# A nanobody against a Methanobacteriaceae PRC-barrel domain

The surface covered by this nanobody combined a protruding loop, made of charged and nonpolar residues, with neighbouring strands and a tyrosine-bearing turn. It belongs to a PRC-barrel domain-containing protein from Methanobacteriaceae. All structures here were predicted, and the binding outcomes were computed from them rather than measured.

Target: MKVTDFLGKRVVDRKAIEIGKVDDLIIEPETAMIKGIVISTGDFGLRRTDLFITPSQIEEVGDYVLLKNEKSDIREVKDSDLE

Starting nanobody: EVQLQASGGGFVQPGGSLRLSCAASGYLGSYLAMGWFRQAPGKEREFVSAIASLSRVVTYYADSVKGRFTISRDNSKNTVYLQMNSLRAEDTATYYCAPLRNMADRLNLDKIEYWGQGTQVTVSS

Here is the predicted structure of the unmutated complex.
């Protein structure tokens, strides 16, 4: 799957609640490893309300990114995640 | 251009059962779930049940119908059913199905873009 096809996908929690969209990928360039995925939660929300997941939290990728967890179990992005 | 056809309503005595069907046509790719709603005369339309068509089946029920109603889907992806058991007089209503962009919209009916034609359920002795 191309990164441009993954970016912007609607993200849905275990309870079928849409929690946001794929906003960015945090990668390790030298290994091409995905370290994390940034989820934006809305057009009018603060940037600090963005959520962070790891690839292991994804159950399935199709028309949506389906997560293994409920929204309440998903942590917010920290500045250290973006480095 | 989504089209919805609810069917299976009828007249039944208290304690009886009915099975409703909602056949959908058109493009449904942006809709996460399908929901059943009902409206009794003189009352506002209210949520009954919803099902999400993800890799895992996720279902919701209004408290008033839990344990009596069961929502399910056909593997063909375009038909949703509502099995209604132990029917009561207060279940008398027109039942509507609707596609949901987000399961949260089951509680936010103003967000619902399309409503099917309703099917009448009448529970009376």
């Amino acid at each position: 799957m191309k990164v441009t096809d993954f970016l912007g996908k609607r993200v849905v929690d275990r309870k079928a609640i849409e929690i946001g969209k794929v906003d960015d990928l945090i990668i390790e360039p030298e290994t091409a490893m995905i370290k994390g995925i940034v989820i934006s939660t809305g057009d009018f929300g603060l940037r600090r309300t963005d959520l962070f997941i790891t690839p292991s939290q994804i159950e399935e990728v199709g028309d949506y990114v389906l997560l293994k967890n409920e929204k309440s179990d998903i942590r917010e992005v920290k500045d250290s995640d973006l480095e | 251009e989504v089209q919805l056809q609810a069917s299976g309503g009828g007249f039944v005595q208290p304690g009886g059962s009915l099975r409703l069907s909602c056949a959908a046509s058109g493009y449904l790719g942006s809709y996460l779930a399908m929901g059943w709603f009902r409206q009794a005369p003189g009352k506002e339309r209210e949520f009954v049940s919803a099902i999400a068509s993800l890799s895992r089946v996720v279902t919701y029920y209004a408290d008033s119908v839990k344990g009596r109603f069961t929502i399910s889907r056909d593997n063909s992806k375009n038909t949703v059913y509502l099995q209604m058991n132990s029917l009561r007089a207060e279940d008398t209503a027109t039942y509507y199905c609707a596609p949901l962009r987000n399961m949260a919209d089951r509680l936010n009916l103003d967000k619902i873009e399309y409503w099917g034609q309703g099917t009448q359920v009448t529970v009376s002795s």

Numbering runs sequentially along each chain, without an antibody scheme. Every substitution was in the nanobody and was made on the current lead, initially the starting design.

## The rim near the target's E18, E59 and Y64

In trial 1, Y31K+A52V+N102Y was predicted to weaken binding greatly. N102 in CDR3 had hydrogen-bonded to the backbone of the target's E18, while Y31 and A52 only grazed the target. Tyrosine may have been too bulky to replace that amide, but the variant could not be docked reliably.

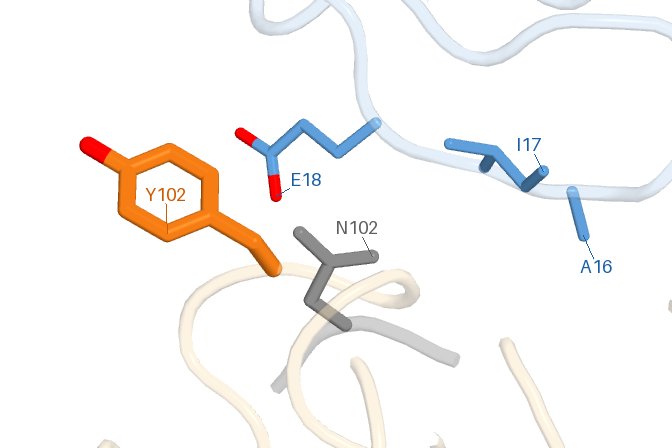
N102Y near the target's A16, I17 and E18, with the old side chain gray, the new one orange and target residues blue. Only one of the repeated predictions is pictured each time, with dashes for its possible hydrogen bonds; the text goes by what most predictions agree on, which may be fewer bonds.

Trial 2 tested S30V+S55D+R56Q, and predicted affinity fell sharply. In CDR2, S55 had hydrogen-bonded to the target's E59 and R56 had formed a salt bridge with it. Adding an acid and removing the positive charge plausibly clashed with that glutamate, though no dependable model emerged.

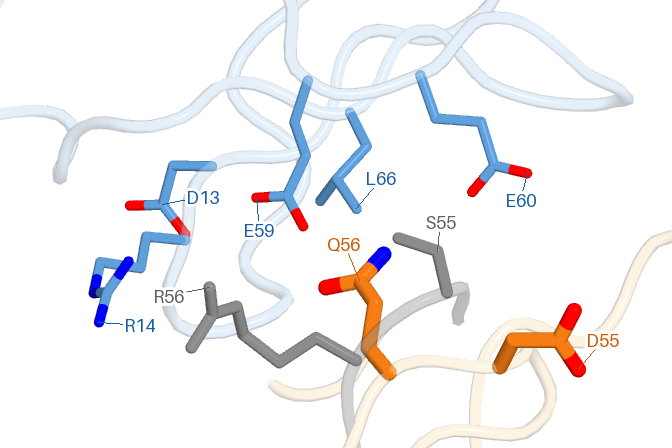
S55D and R56Q laid onto the earlier pose, near the target's R14, E59 and E60.

Trial 3, G29M+S30R+N102L, was likely very detrimental to predicted binding. The small CDR1 residues G29 and S30 had made backbone hydrogen bonds to the target's Y64, and leucine could not reproduce N102's side-chain bond. Crowding was possible, but the placement was uncertain.

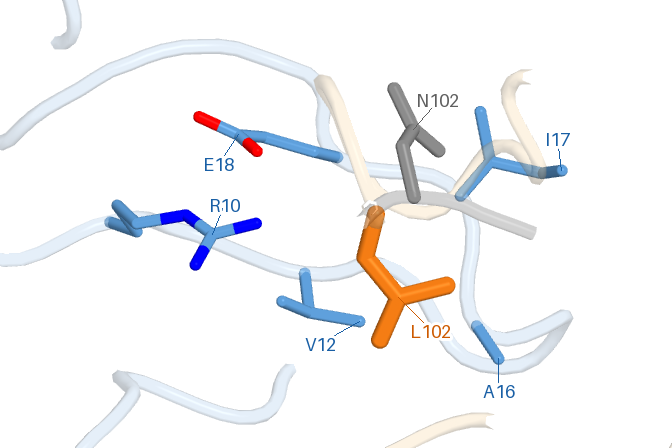
N102L laid onto the earlier pose, near the target's A16, I17 and E18.

## CDR2 and the target's R14–I17 loop

In trial 4, the computed effect of G29W+R56Y+R101Y was about neutral, so the lead stayed. Y56 gave up the E59 salt bridge but lay against the target's R14 and bonded to its backbone, perhaps a fair trade that also removed like-charge repulsion. W29 lost steady contact, while Y101 kept the backbone bond to the target's R10.

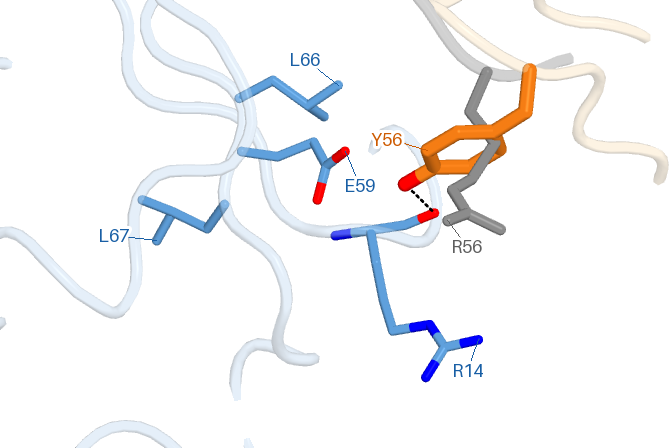
R56Y near the target's R14, E59 and L66.

Trial 5, Y31I+V58A+R101S, weakened predicted binding considerably. V58 had rested on the target's K15 and A16, and alanine would cover less of them. Without a trustworthy complex, that remained a guess.

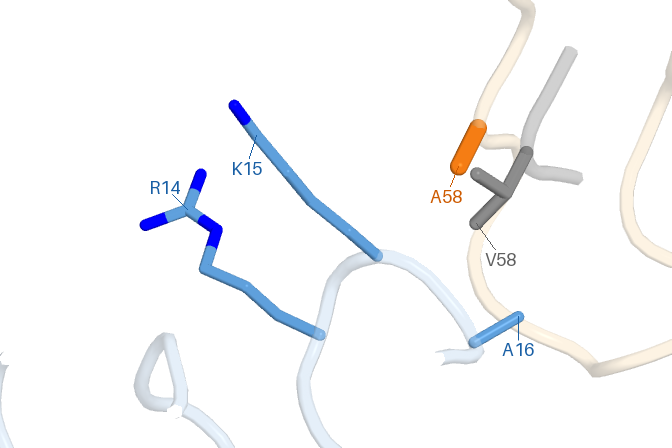
V58A beside the target's R14, K15 and A16.

With A52T+R56A+M103I in trial 6, modelled affinity was much lower. Alanine removed the charge that paired with the target's E59, and branched isoleucine may have fitted A16 and I17 less well than flexible M103. The binding mode was unresolved.

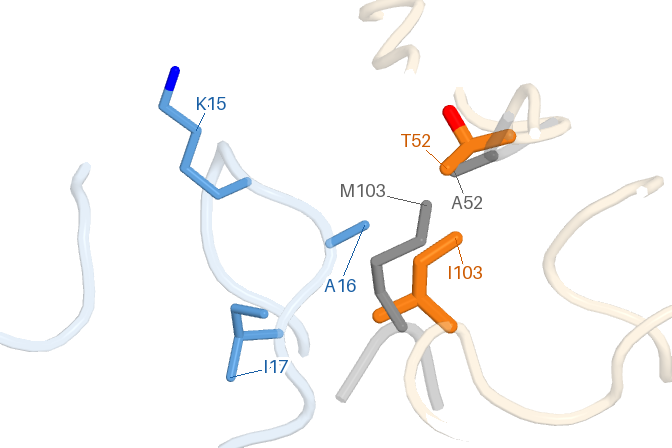
M103I and A52T near the target's K15, A16 and I17.

## Around the target's V12, A16 and L66

Trial 7, L32V+L54V+R101M, was predicted to benefit binding and became the current lead. V32 in CDR1 still touched the target's V12, A16 and Y64, while V54 in CDR2 kept L66 but left A16. M101 retained the backbone bond to the target's R10 without bringing a positive charge near it.

The binder's Y27 and S30 gained hydrogen bonds to the target's D63, while G29's bond to Y64 and the CDR2 links to E59 disappeared. The smaller side chains may have let the nanobody settle toward D63.

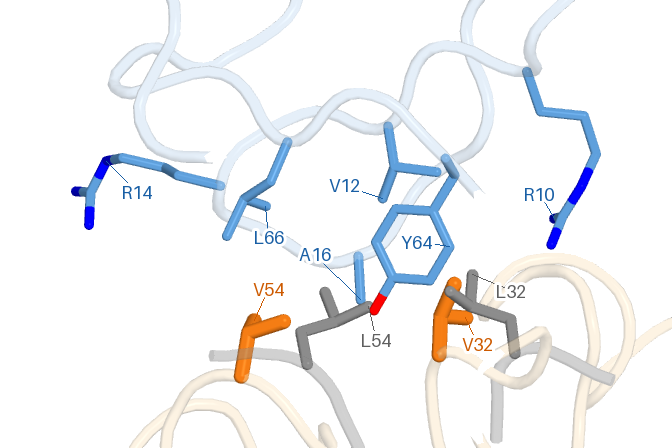
L32V and L54V near the target's V12, A16, Y64 and L66.

The predicted effect of S30K+V58D+N102Y in trial 8 was strongly negative. It removed the hydroxyl bonded to the target's D63, the nonpolar side chain against K15 and the amide bonded to E18. No convincing complex was found to separate these possible causes.

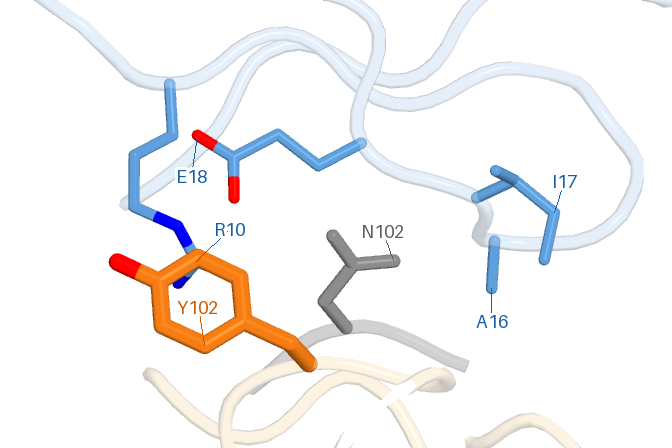
N102Y near the target's R10, I17 and E18.

In trial 9, V32L+V54L+V58I greatly weakened computed binding. The restored leucines touched the same target residues as the valines, I58 added A16, and R56 regained its salt bridge to E59. However, Y27 and S30 lost their hold on the target's D63, suggesting that the added bulk shifted the nanobody unfavorably.

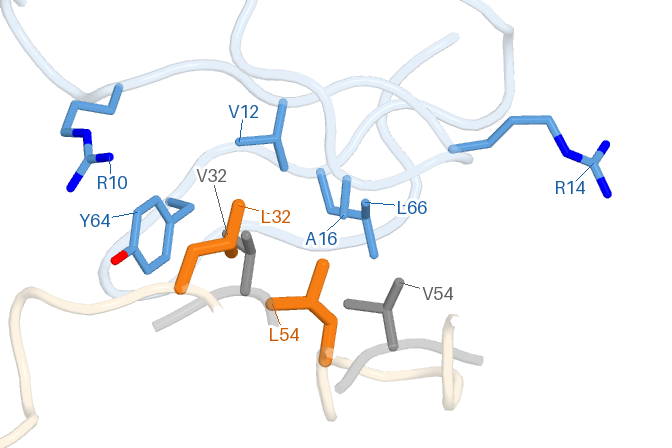
V32L and V54L near the target's V12, A16, Y64 and L66.

## CDR1 beside the target's R10 and D63

Trial 10 introduced S30R+N102A+R106K, and predicted affinity was lowered. R30 lay against the target's D63 without serine's hydrogen bond, A102 touched E18 without bonding to it, and K106 lost a marginal contact with I17. Those missing bonds may have outweighed V54's new contacts with the target's R14 and A16.

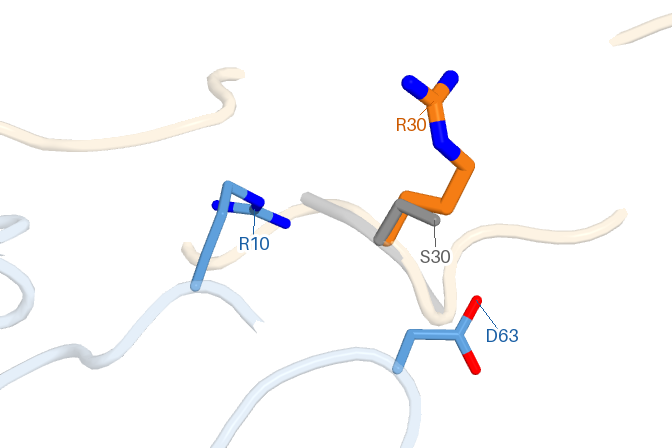
S30R beside the target's R10 and D63.

Trial 11, Y27F+S30G+A52P, was expected to be highly detrimental. Both hydroxyls that had bonded to the target's D63 were gone, and neither F27 nor P52 made steady contact. V32 also left the target's V12 and V58 left K15, losses that R56's renewed salt bridge apparently could not offset.

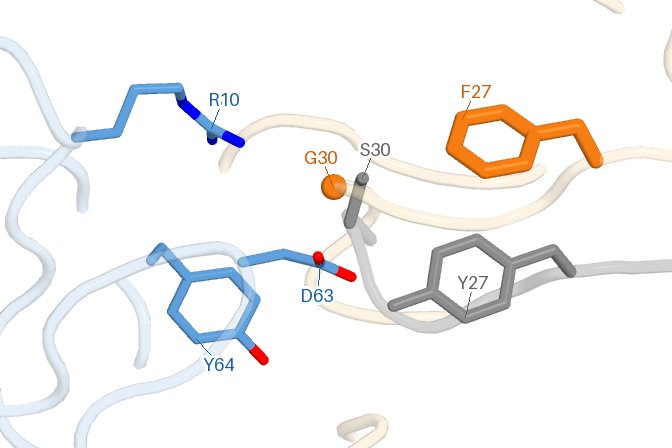
S30G and Y27F near the target's R10, D63 and Y64.

In trial 12, G29S+S30F+R106E had a large negative effect on predicted binding. G29 and R106 had been peripheral, whereas S30 bonded to the target's R10 and D63. Phenylalanine seemed a poor match for that polar spot, although the model was too uncertain to confirm this.

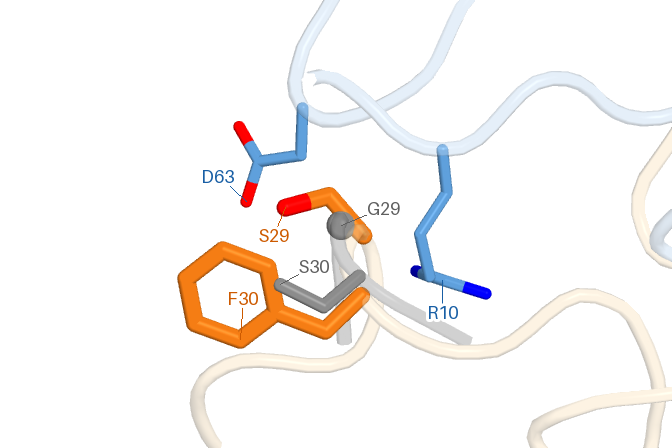
S30F and G29S laid onto the earlier pose, beside the target's R10 and D63.

Trial 13, G29A+S30R+R106W, weakened modelled binding severely. Arginine again replaced the serine bonded to the target's D63, while alanine may have restricted the CDR1 backbone. No reliable orientation was obtained, so the cause stayed open.

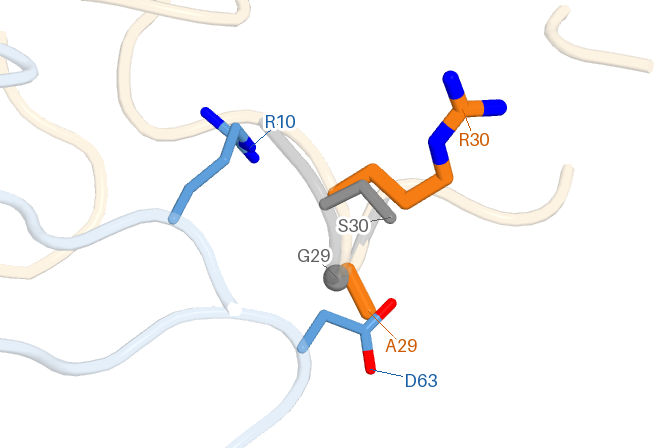
S30R and G29A laid onto the earlier pose, beside the target's R10 and D63.

## Binder position 54 and the surrounding contacts

Trial 14 combined S30V+V32T+V54Y, and predicted affinity dropped steeply. Y54 bonded to the backbone of the target's D13 and A16 and touched A16, Y64 and L66. Meanwhile V30 lost the bond to D63, and the more polar T32 left A16. Those losses may have dominated, or burying tyrosine's hydroxyl may itself have been costly.

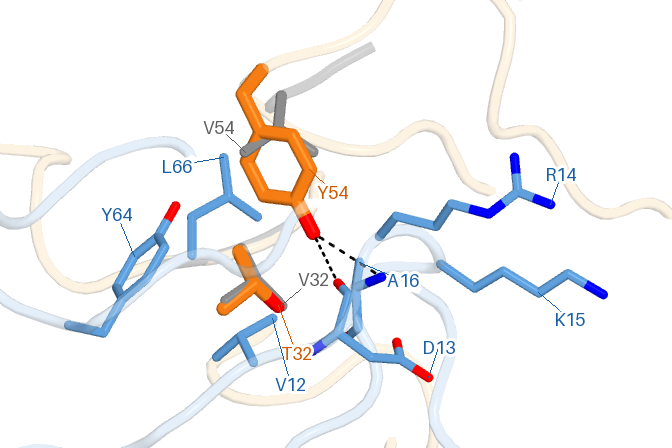
V54Y and V32T near the target's V12, D13, A16, Y64 and L66.

Trial 15, Y27P+Y31F+V54F, was likely beneficial by the prediction and became the current lead. F54 reached the target's R14 and A16 as well as L66, plausibly filling space that valine had left open. F31 still only brushed the target's Y64. P27 let go of D63, showing that Y27's bond was dispensable in this combination. S30 now bonded to D63 through its backbone, and the binder's Y60 bonded to the backbone of K15.

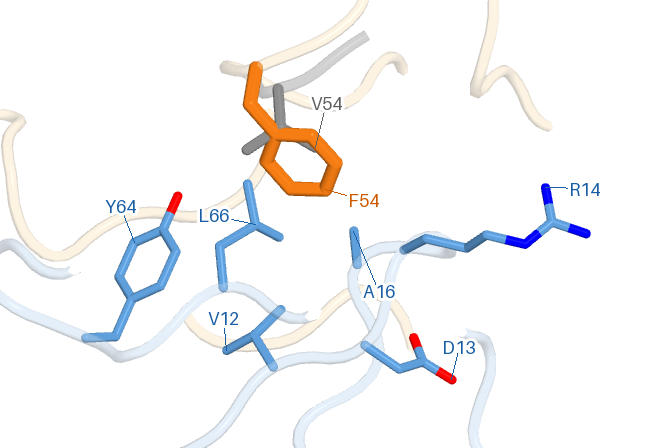
V54F near the target's R14, A16 and L66.

The computed effect of S30L+F31I+N102D in trial 16 was negative. L30 touched the target's D63 but lost the backbone bond to it, although I31 gained one to Y64. D102 kept the bond to the target's E18 while placing an acid beside that glutamate, a probable source of repulsion.

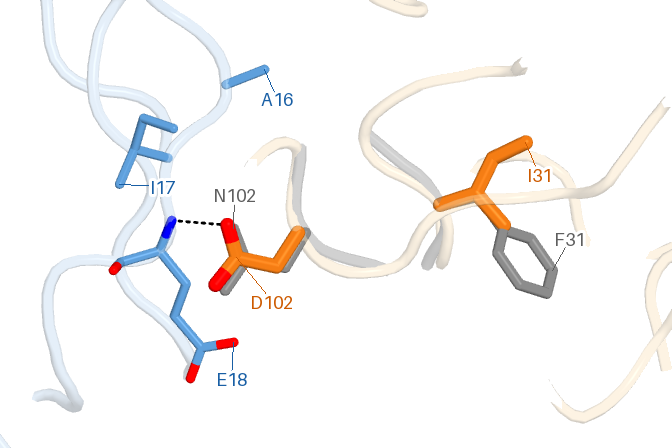
N102D and F31I, shown with the target's A16, I17 and E18.

In trial 17, V32L+F54L+V58I was predicted to weaken binding substantially. L54 kept only the target's L66, and S30 lost its bond to D63, while L32 and I58 preserved or extended their contacts. New CDR2 bonds to the target's E60 and R14 evidently did not compensate, echoing trial 9.

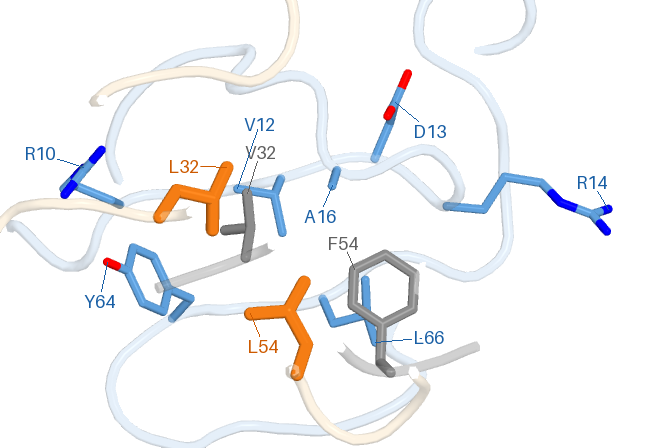
F54L and V32L near the target's V12, R14, A16, Y64 and L66.

With F31L+V58P+M101L in trial 18, expected affinity fell a long way. L31 remained peripheral and L101 still bonded to the target's R10, but P58 left K15. S30 exchanged R10 and D63 for Y64, and F54 moved from R14 toward V12 and Y64. Proline may have distorted CDR2 and displaced the interface.

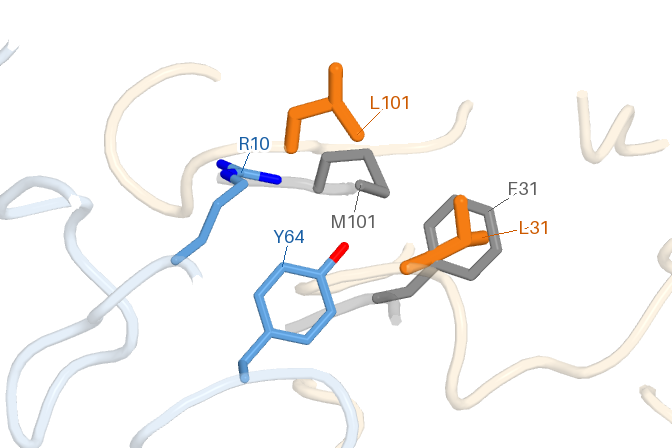
M101L and F31L near the target's R10 and Y64.

Trial 19, F31L+F54L+N102E, was likely very harmful to predicted binding. It removed the ring spanning the target's R14, A16 and L66 and put an acid where N102 had met E18. Both were plausible liabilities, but no credible docking resulted.

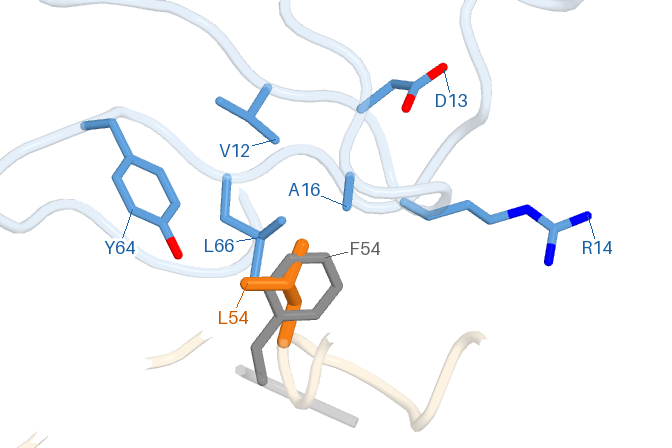
F54L laid onto the earlier pose, near the target's R14, A16 and L66.

## What the target's surface wants

The best design came from trial 15 and carried Y27P+Y31F+L32V+L54F+R101M relative to the start. Its predicted binding was far better, with a confidently modelled interface.

Final nanobody: EVQLQASGGGFVQPGGSLRLSCAASGPLGSFVAMGWFRQAPGKEREFVSAIASFSRVVTYYADSVKGRFTISRDNSKNTVYLQMNSLRAEDTATYYCAPLMNMADRLNLDKIEYWGQGTQVTVSS

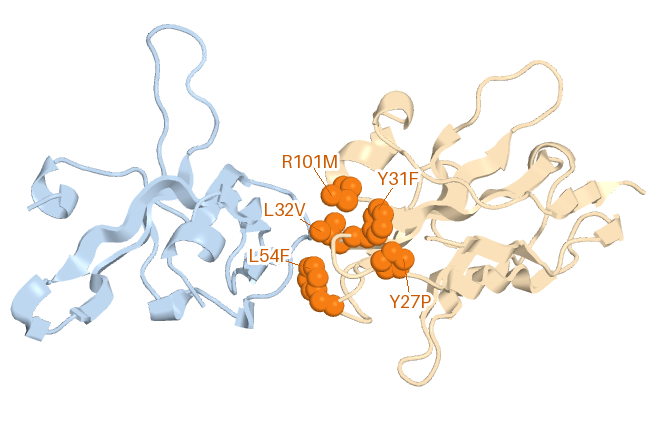
The final complex, with the target pale blue, the binder pale orange and side chains changed from the start as orange spheres.

Substitutions always came in groups, so individual preferences are inferences. The predictions favored a nonpolar centre: compact V32 against the target's V12, A16 and Y64, aromatic F54 across R14, A16 and L66, V58 on K15, and M103 on A16 and I17.

Around it, they favored hydrogen bonds involving backbone atoms. The binder's S30 held the target's R10 and D63, Y60 held K15, M101 held R10, N102 held E18, and M103 paired with A16. Small polar S30, neutral N102 and V58 look worth keeping, since every trial replacing any of them fared worse.

The predictions argued against bulk at binder position 30, an acid at 102, and leucines at 32 and 54 combined with isoleucine at 58. A salt bridge to the target's E59 was unnecessary, and extra contacts there did not rescue designs that had lost ground around D63.